User: The target is a carboxypeptidase regulatory-like domain-containing protein from an Actinomycetes bacterium, possibly just one domain of it.

Target sequence: MTKLVGRVTVHGGEKVAETAVVELHNSVGDVVDQVQVDADGRYTYHLAPGSWSLNIWDAHGHRGKAEVELAEGDEKSCDIDLKEPEGGH

Starting minibinder, 93 residues: LSLLELAKEKFGAKEAIVIEEEKDFLGAVLKVPPSSKFIKNPNMKPSLQVRIYKRKGKYRIFMNVLDKNGKIIEIFRKEGDSADEAFEKILKQ

Folding the sequences together gives this model.
């Protein structure tokens, strides 16, 4: 079992993405879960070891993506800064 | 009919913020009237977050209802053999 944590921001990290949803996809691309960040923009997932993808979005059209590799017993931090919907600057 | 236009029609939305749209995938925020049946009290935001996936001949939809602060307070997850079927399952809630 592993732990993945992180913080979601906008505007180059200057502002917390208070309403962001962190969508979890498994290694074959299926969406398996979602969690909304807390008031500080933080999220937590407890995951099996392996490859995972995050698809992050908010109600203002900002979006982000990340890929992580987790080994047994890992605790990793993955901070994501969201971009405007017409392509990441 | 695109997934976006179908979603707007099904939920009665005239405006949307499109986060991502592909042939087999939609991520959007739909602006709905305050009279929508999903907006059950004044603390609910009159918008719906929608994620629609087509995989292996099935359509899976996540639809989220928010409070005025943008916190998710209700989640609908439905699946169907067509987008229309999956949307209709949400509408029958």
């Amino acid at each position: 079992m592993t732990k993945l944590v992180g913080r979601v921001t906008v505007h180059g990290g200057e502002k917390v993405a208070e309403t962001a949803v962190v969508e979890l996809h498994n290694s074959v691309g299926d969406v398996v879960d979602q969690v909304q960040v807390d008031a500080d923009g933080r999220y937590t997932y407890h995951l099996a070891p392996g490859s995972w993808s995050l698809n992050i979005w908010d109600a203002h059209g900002h979006r982000g993506k990340a890929e992580v590799e987790l080994a047994e017993g890992d605790e990793k931090s993955c901070d994501i800064d969201l971009k405007e919907p017409e392509g990441g600057h | 009919l695109s997934l976006l236009e179908l979603a707007k029609e099904k939920f009665g939305a005239k405006e949307a913020i499109v986060i991502e749209e592909e042939k087999d995938f939609l991520g959007a925020v739909l602006k709905v009237p305050p009279s929508s049946k999903f907006i059950k009290n004044p603390n609910m935001k009159p918008s719906l977050q929608v994620r629609i996936y087509k995989r292996k001949g099935k359509y899976r939809i996540f639809m989220n209802v928010l409070d005025k602060n943008g916190k998710i307070i209700e989640i609908f997850r439905k699946e169907g053999d067509s987008a229309d079927e999956a949307f209709e399952k949400i509408l029958k809630q």

What is the site like?

Expert: It spans several target strands and nearby loops. Trp57 and Val31 offer nonpolar surface, Glu23 and Asp30 are acidic, Arg63 and Lys65 are basic, and Gln34 and Gln36 can form hydrogen bonds. All structures and outcomes here are computed predictions, plausible but unverified by measurement.

User: Each round edits the working design, the best so far. First, binder Glu20 forms salt bridges with target Arg63 and Lys65, while binder Val29 rests against target Ala59. Is E20H/V29H worth pursuing for binding?

Expert: No, it is predicted to bind worse, with no reliable placement on the target. Losing a negative charge or putting a polar ring at a nonpolar contact could each be responsible.

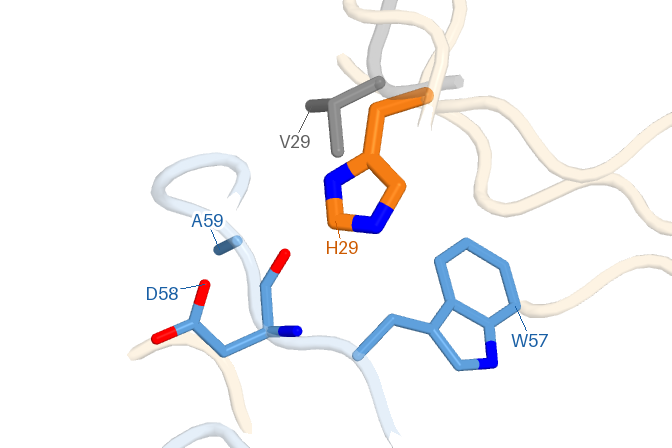
V29H near target Trp57, Asp58 and Ala59, with the old side chain gray, the new one orange and target residues blue. Dashes in these pictures mark polar contacts in a single prediction; some don't hold up in repeat predictions, and the text doesn't count them.

User: Binder Gln49, on strand 3, lies against target Trp57, and binder Ile75, on strand 5, grazes target Gln34. Rate Q49Y/I75G for binding.

Expert: Highly beneficial, the predictions say, and both edits carry forward. Tyr49 keeps the Trp57 contact and also meets target Glu23, forming a hydrogen bond. Gly75 has no lasting contact. An aromatic ring tipped with a hydroxyl plausibly suits a tryptophan beside an acid, though this round cannot separate the edits.

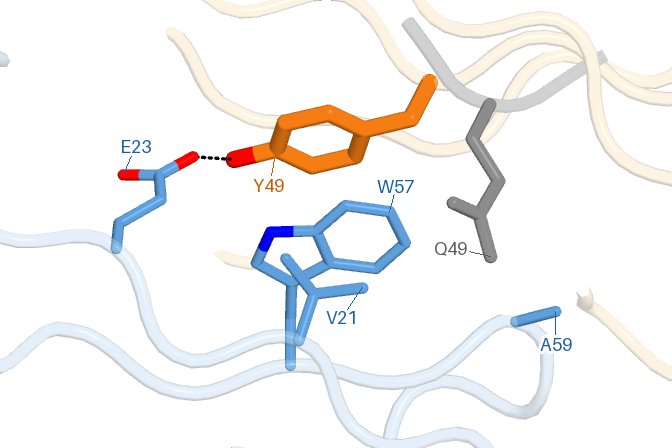
Q49Y with target Val21, Glu23, Trp57 and Ala59.

User: Binder Phe25, on strand 2, only brushes target His25. How does F25Q affect recognition?

Expert: Predicted recognition improves, so F25Q joins the working design. Glutamine brushes the same histidine just as lightly, so the contacts do not explain the gain.

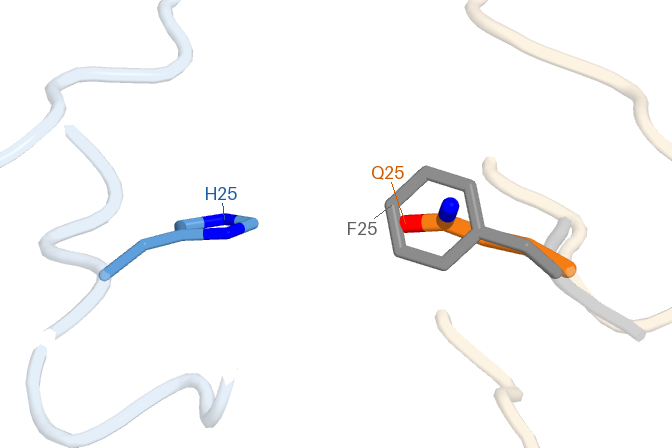
F25Q beside target His25.

User: Binder Tyr49 hydrogen-bonds to target Glu23, and both it and binder Leu66 lean on target Trp57. Should I prioritize Y49S/L66K?

Expert: No, predicted binding falls sharply, and no dependable bound arrangement emerges. Serine is probably too short to replace tyrosine, while lysine brings a charge where leucine offers nonpolar cover.

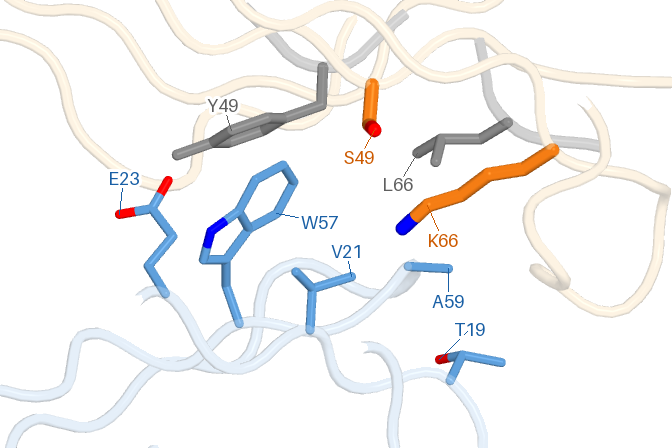
Y49S/L66K with target Glu23, Trp57 and Ala59.

User: In the working design, Glu20 on strand 1 pairs with target Lys65. Is E20P worth pursuing?

Expert: No, it is expected to bind far worse. Pro20 loses the salt bridge and merely skims target Arg63, and binder Ile19 loses contact with target Gly61. Proline lacks an amide hydrogen and constrains the backbone, so it may distort this strand.

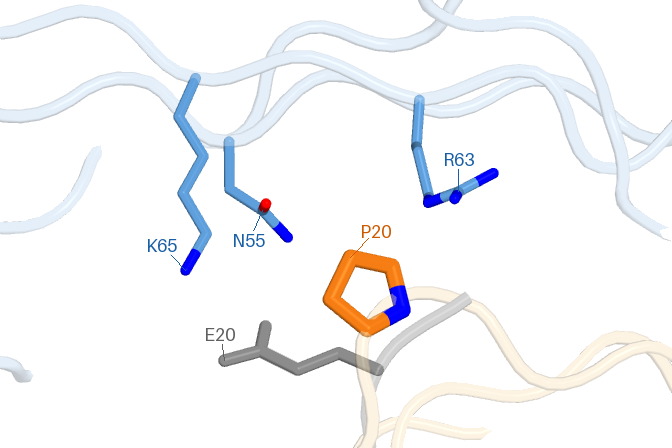
E20P with target Asn55, Arg63 and Lys65.

User: Binder Tyr49 engages target Glu23 and Trp57. Binder Arg51 forms a salt bridge with that same acid and touches target Val31. Rate Y49L/R51K.

Expert: Most likely very harmful to predicted binding, and the binder's position becomes uncertain. Leucine has no hydroxyl, and lysine lacks arginine's broad hydrogen-bonding group, so preserving greasiness and charge alone seems insufficient.

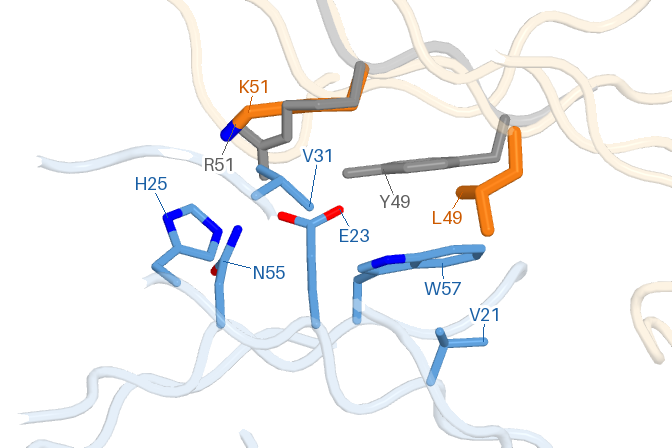
Y49L/R51K laid onto the earlier design's pose, with target Glu23, Val31 and Trp57.

User: Binder Asn41 sits in a loop without a stable target contact, unlike Tyr49 at target Glu23 and Trp57. Help me understand the effect of N41H/Y49Q on recognition.

Expert: Modelled recognition suffers greatly. His41 finds no partner either. Gln49 still touches Trp57 but loses the Glu23 hydrogen bond, and binder Leu66 slips off Trp57. The tyrosine is the likelier loss, although both positions change together.

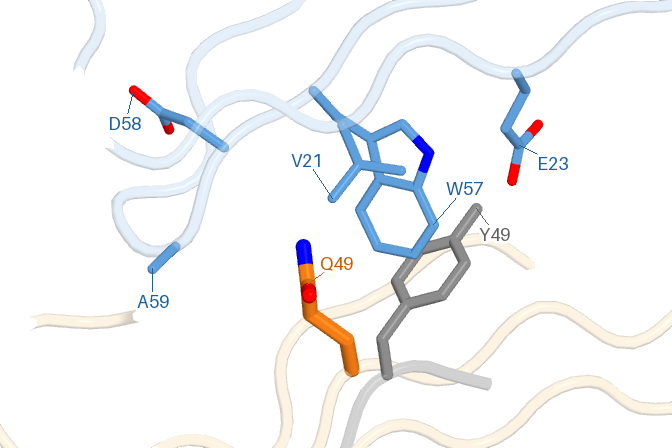
Y49Q with target Glu23, Trp57 and Ala59.

User: Binder Glu20 pairs with target Lys65, and Leu66, on binder strand 4, covers target Trp57. Should I prioritize E20Q/L66E?

Expert: No, expected binding drops steeply, leaving no trustworthy pose to inspect. A carboxylate probably sits poorly against the tryptophan ring, and neutralizing position 20 may add to the cost.

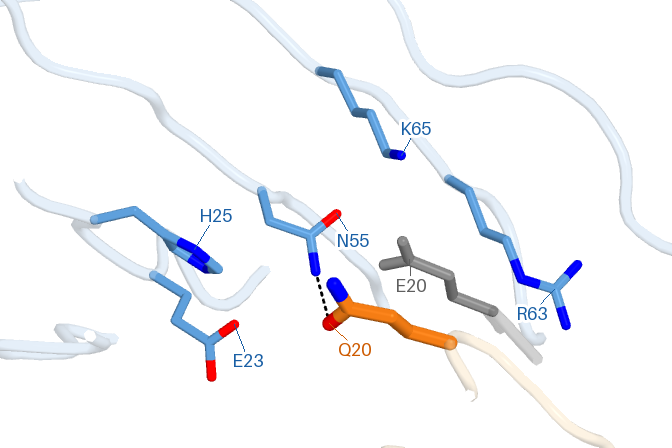
E20Q with target Asn55, Arg63 and Lys65.

User: Binder Ile19 nestles against target Trp57, Gly61 and Arg63, with a backbone hydrogen bond to the last. Binder Arg55 bonds to the backbone of target Val28 and forms a salt bridge with target Asp30. Is I19V/R55E worth pursuing?

Expert: No, it is predicted to bind worse. The smaller Val19 retains only Trp57, and Glu55 puts a negative charge near Asp30. Reduced packing and repulsion could both contribute.

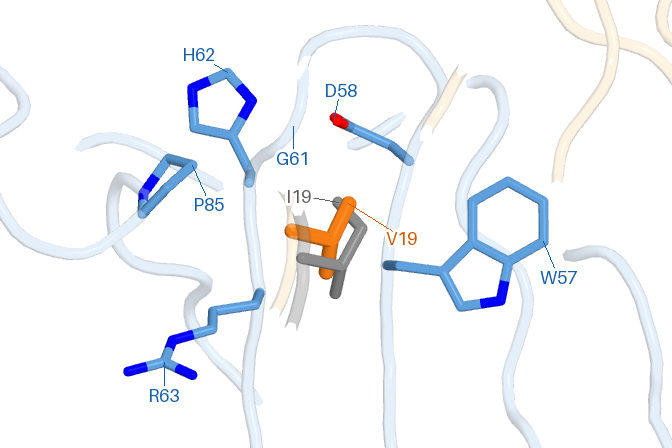
I19V with target Trp57, Gly61 and Arg63.

User: Rate Y49A/R55E, which replaces the binder's tyrosine at target Glu23 and Trp57, and its arginine at target Val28 and Asp30.

Expert: Very harmful, by prediction, and the binder cannot be placed with confidence. Alanine removes both ring and hydroxyl while glutamate would face an acid, probably weakening two parts of strand 3's interface at once.

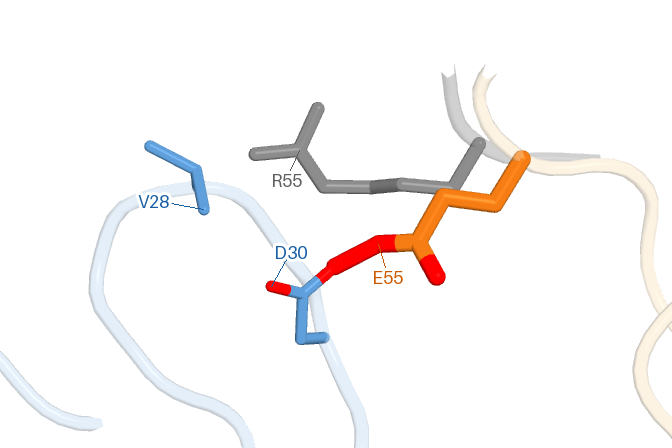
R55E with target Val28 and Asp30.

User: Binder Ile19 contacts target Trp57, Gly61 and Arg63. Ile72, in a binder loop, touches target Val21 and Gln36 and makes a backbone hydrogen bond to the latter. What does I19H/I72M do to recognition?

Expert: Predicted recognition suffers badly, with no convincing complex. Histidine may be too polar and flat for the space beside Trp57, and flexible methionine may fit less snugly than branched isoleucine. Their shares are unknown.

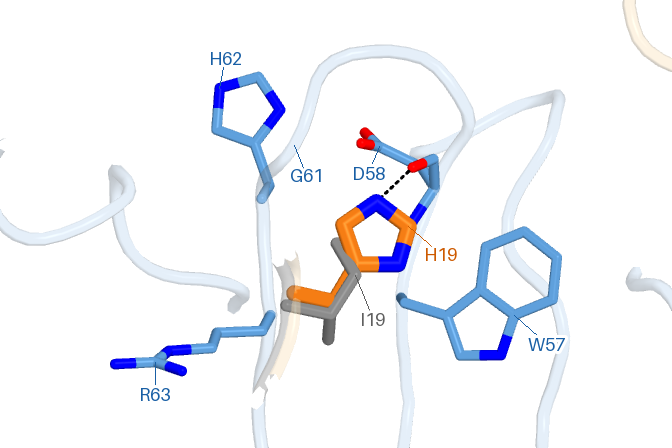
I19H with target Trp57, Gly61 and Arg63.

User: Binder Arg51 pairs with target Glu23 and lies against target Val31. Should I prioritize R51S?

Expert: No, computed binding falls. Ser51 makes no consistent target contact, and binder Ile19 loses target Gly61. As a lone edit, this suggests that arginine's reach and charge are useful opposite Glu23.

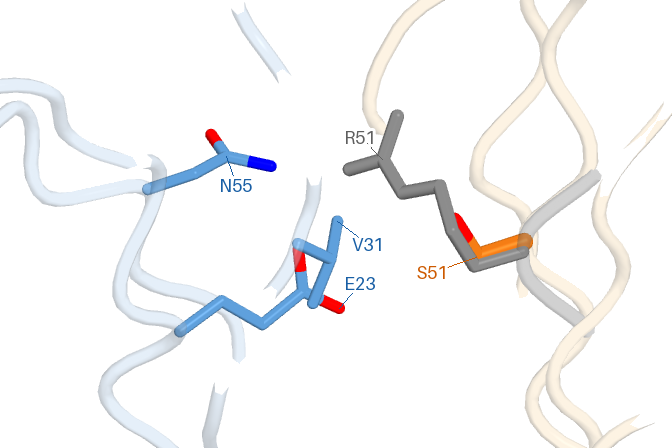
R51S with target Glu23, Val31 and Asn55.

User: Binder Glu20 and Arg60 form salt bridges with target Lys65 and Asp30, respectively. Is E20D/R60H worth pursuing?

Expert: Not for binding, which is predicted to stay about the same, so the working design stands. Asp20 only grazes target Asn55 and Lys65, and the new histidine has no steady partner. Binder Arg77 gains a hydrogen bond to the backbone of target Val31. Either those salt bridges matter little or the new bond compensates.

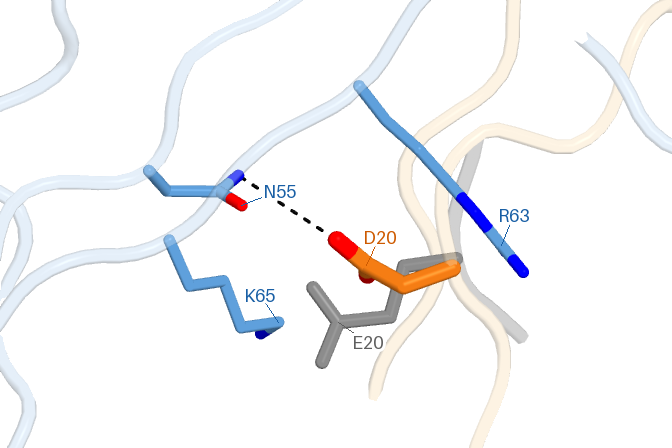
E20D with target Asn55, Arg63 and Lys65.

User: Binder Tyr53 lies over target Asp30 and Val31, hydrogen-bonding to the latter's backbone, while binder Arg60 pairs with Asp30. Rate Y53L/R60K.

Expert: Strongly harmful in the predictions. Leu53 keeps only the Val31 packing, Lys60 scarcely reaches Asp30 and Val31, and binder Leu66 leaves target Trp57. Since the previous round tolerates losing Arg60, the missing tyrosine ring and hydrogen bond are the likelier cause.

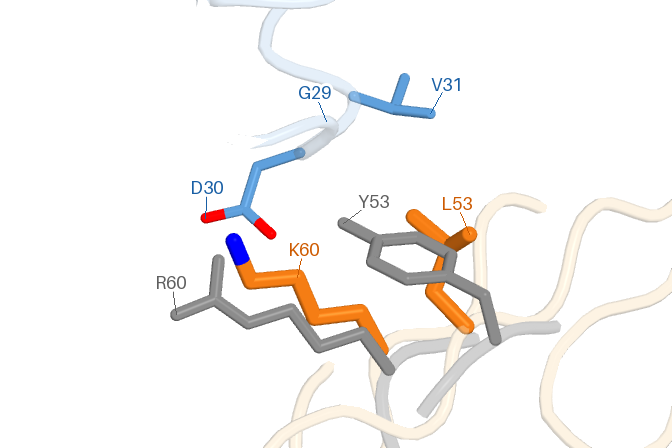
Y53L/R60K with target Gly29, Asp30 and Val31.

User: Binder Ile17, on strand 1, touches target His60, and binder Ile72 meets target Val21 and Gln36. How does recognition respond to I17E/I72L?

Expert: It is predicted to suffer severely, and the docking is too uncertain to read contacts from. A charge at position 17 may spoil a nonpolar contact, or leucine's different branching may fit poorly at 72.

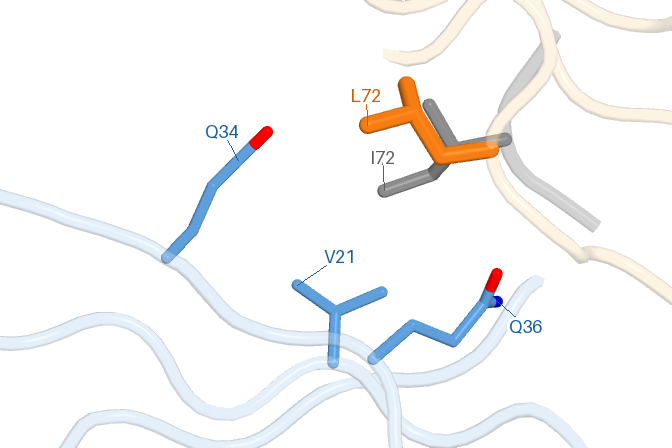
I72L laid onto the earlier design's pose, with target Val21, Gln34 and Gln36.

User: Should I prioritize Y49Q alone, changing only the binder tyrosine that spans target Glu23 and Trp57?

Expert: No, predicted binding falls a long way. Gln49 touches Trp57 without bonding to Glu23. Binder Leu66 loses Trp57, and binder Ile72 loses target Val21, although binder Phe62 gains target Gln34. Because Gly75 remains, this isolates the tyrosine's value and suggests that it drives the gain from Q49Y/I75G.

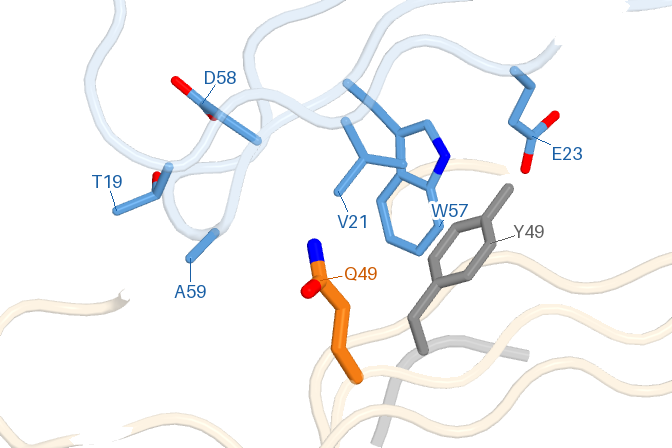
Y49Q with target Val21, Glu23 and Trp57.

User: Binder Ile17 rests on target His60, and binder Phe62, on strand 4, on target Val31. Is I17L/F62L worth pursuing?

Expert: Yes, it is predicted to bind far better, and both edits enter the working design. Leu17 reaches target Gly61 as well as His60, and Leu62 sits against target Gln34. Binder Val29 now touches target Trp57, and binder Glu20 and Tyr49 add packing against target Lys65 and Glu23, respectively. The leucines may let the whole sheet settle closer, but neither can be credited alone.

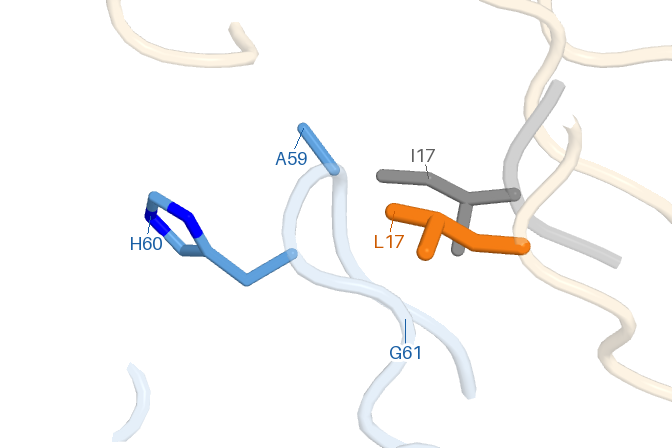
I17L with target Ala59, His60 and Gly61.

User: Binder Arg55 touches target Val28 and Asp30, bonding to the former's backbone and pairing with the latter's charge. Rate R55W.

Expert: Most likely neutral for predicted binding, so it is not carried forward. Trp55 keeps the backbone hydrogen bond and lies against Asp30 without a salt bridge. A large hydrogen-bond donor may be enough here.

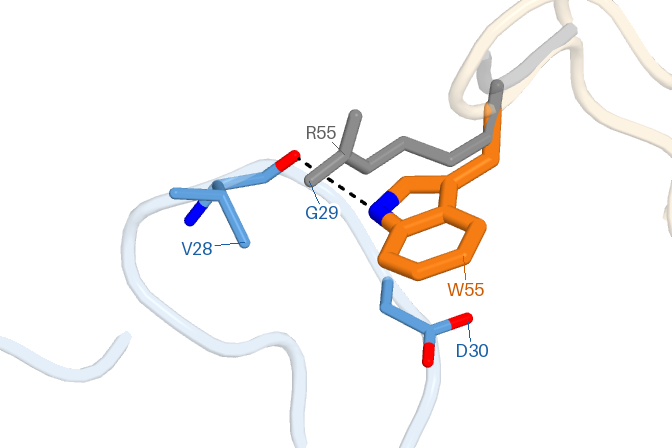
R55W with target Val28, Gly29 and Asp30.

User: Which design is best overall?

Expert: The one carrying I17L/F25Q/Q49Y/F62L/I75G. It is predicted to bind far better than the start, with a confidently modelled interface.

Final sequence: LSLLELAKEKFGAKEALVIEEEKDQLGAVLKVPPSSKFIKNPNMKPSLYVRIYKRKGKYRILMNVLDKNGKIIEGFRKEGDSADEAFEKILKQ

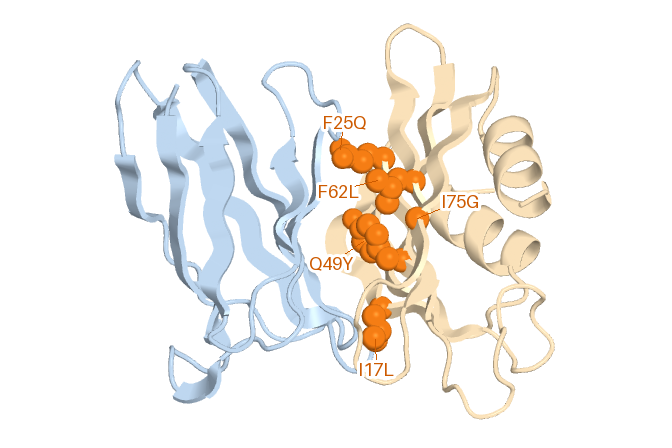
The whole final complex, with the target pale blue, the binder pale orange and side chains that differ from the start as orange spheres.

User: What does this target want from a binder?

Expert: The predictions favor an interface centered on binder strand 3. Tyr49 supplies a ring for target Trp57 and a hydrogen bond for target Glu23, while Arg51 reaches the same acid with a positive charge. Single edits support both. Tyr53 appears to serve target Asp30 and Val31, though that evidence comes from paired edits.

Around this center, they favor branched nonpolar side chains: binder Ile19, Val29 and Leu66 around target Trp57, Leu17 at target His60 and Gly61, Leu62 at target Gln34, and Ile72 at target Val21. These preferences also rest on paired edits. The salt bridges from binder positions 20, 55 and 60 look more negotiable.

They disfavor replacing either tyrosine, shortening Arg51 or putting proline at binder position 20. Less certainly, they argue against charges at binder positions 17 and 66, a smaller or polar residue at 19, and an acid at 55 facing target Asp30.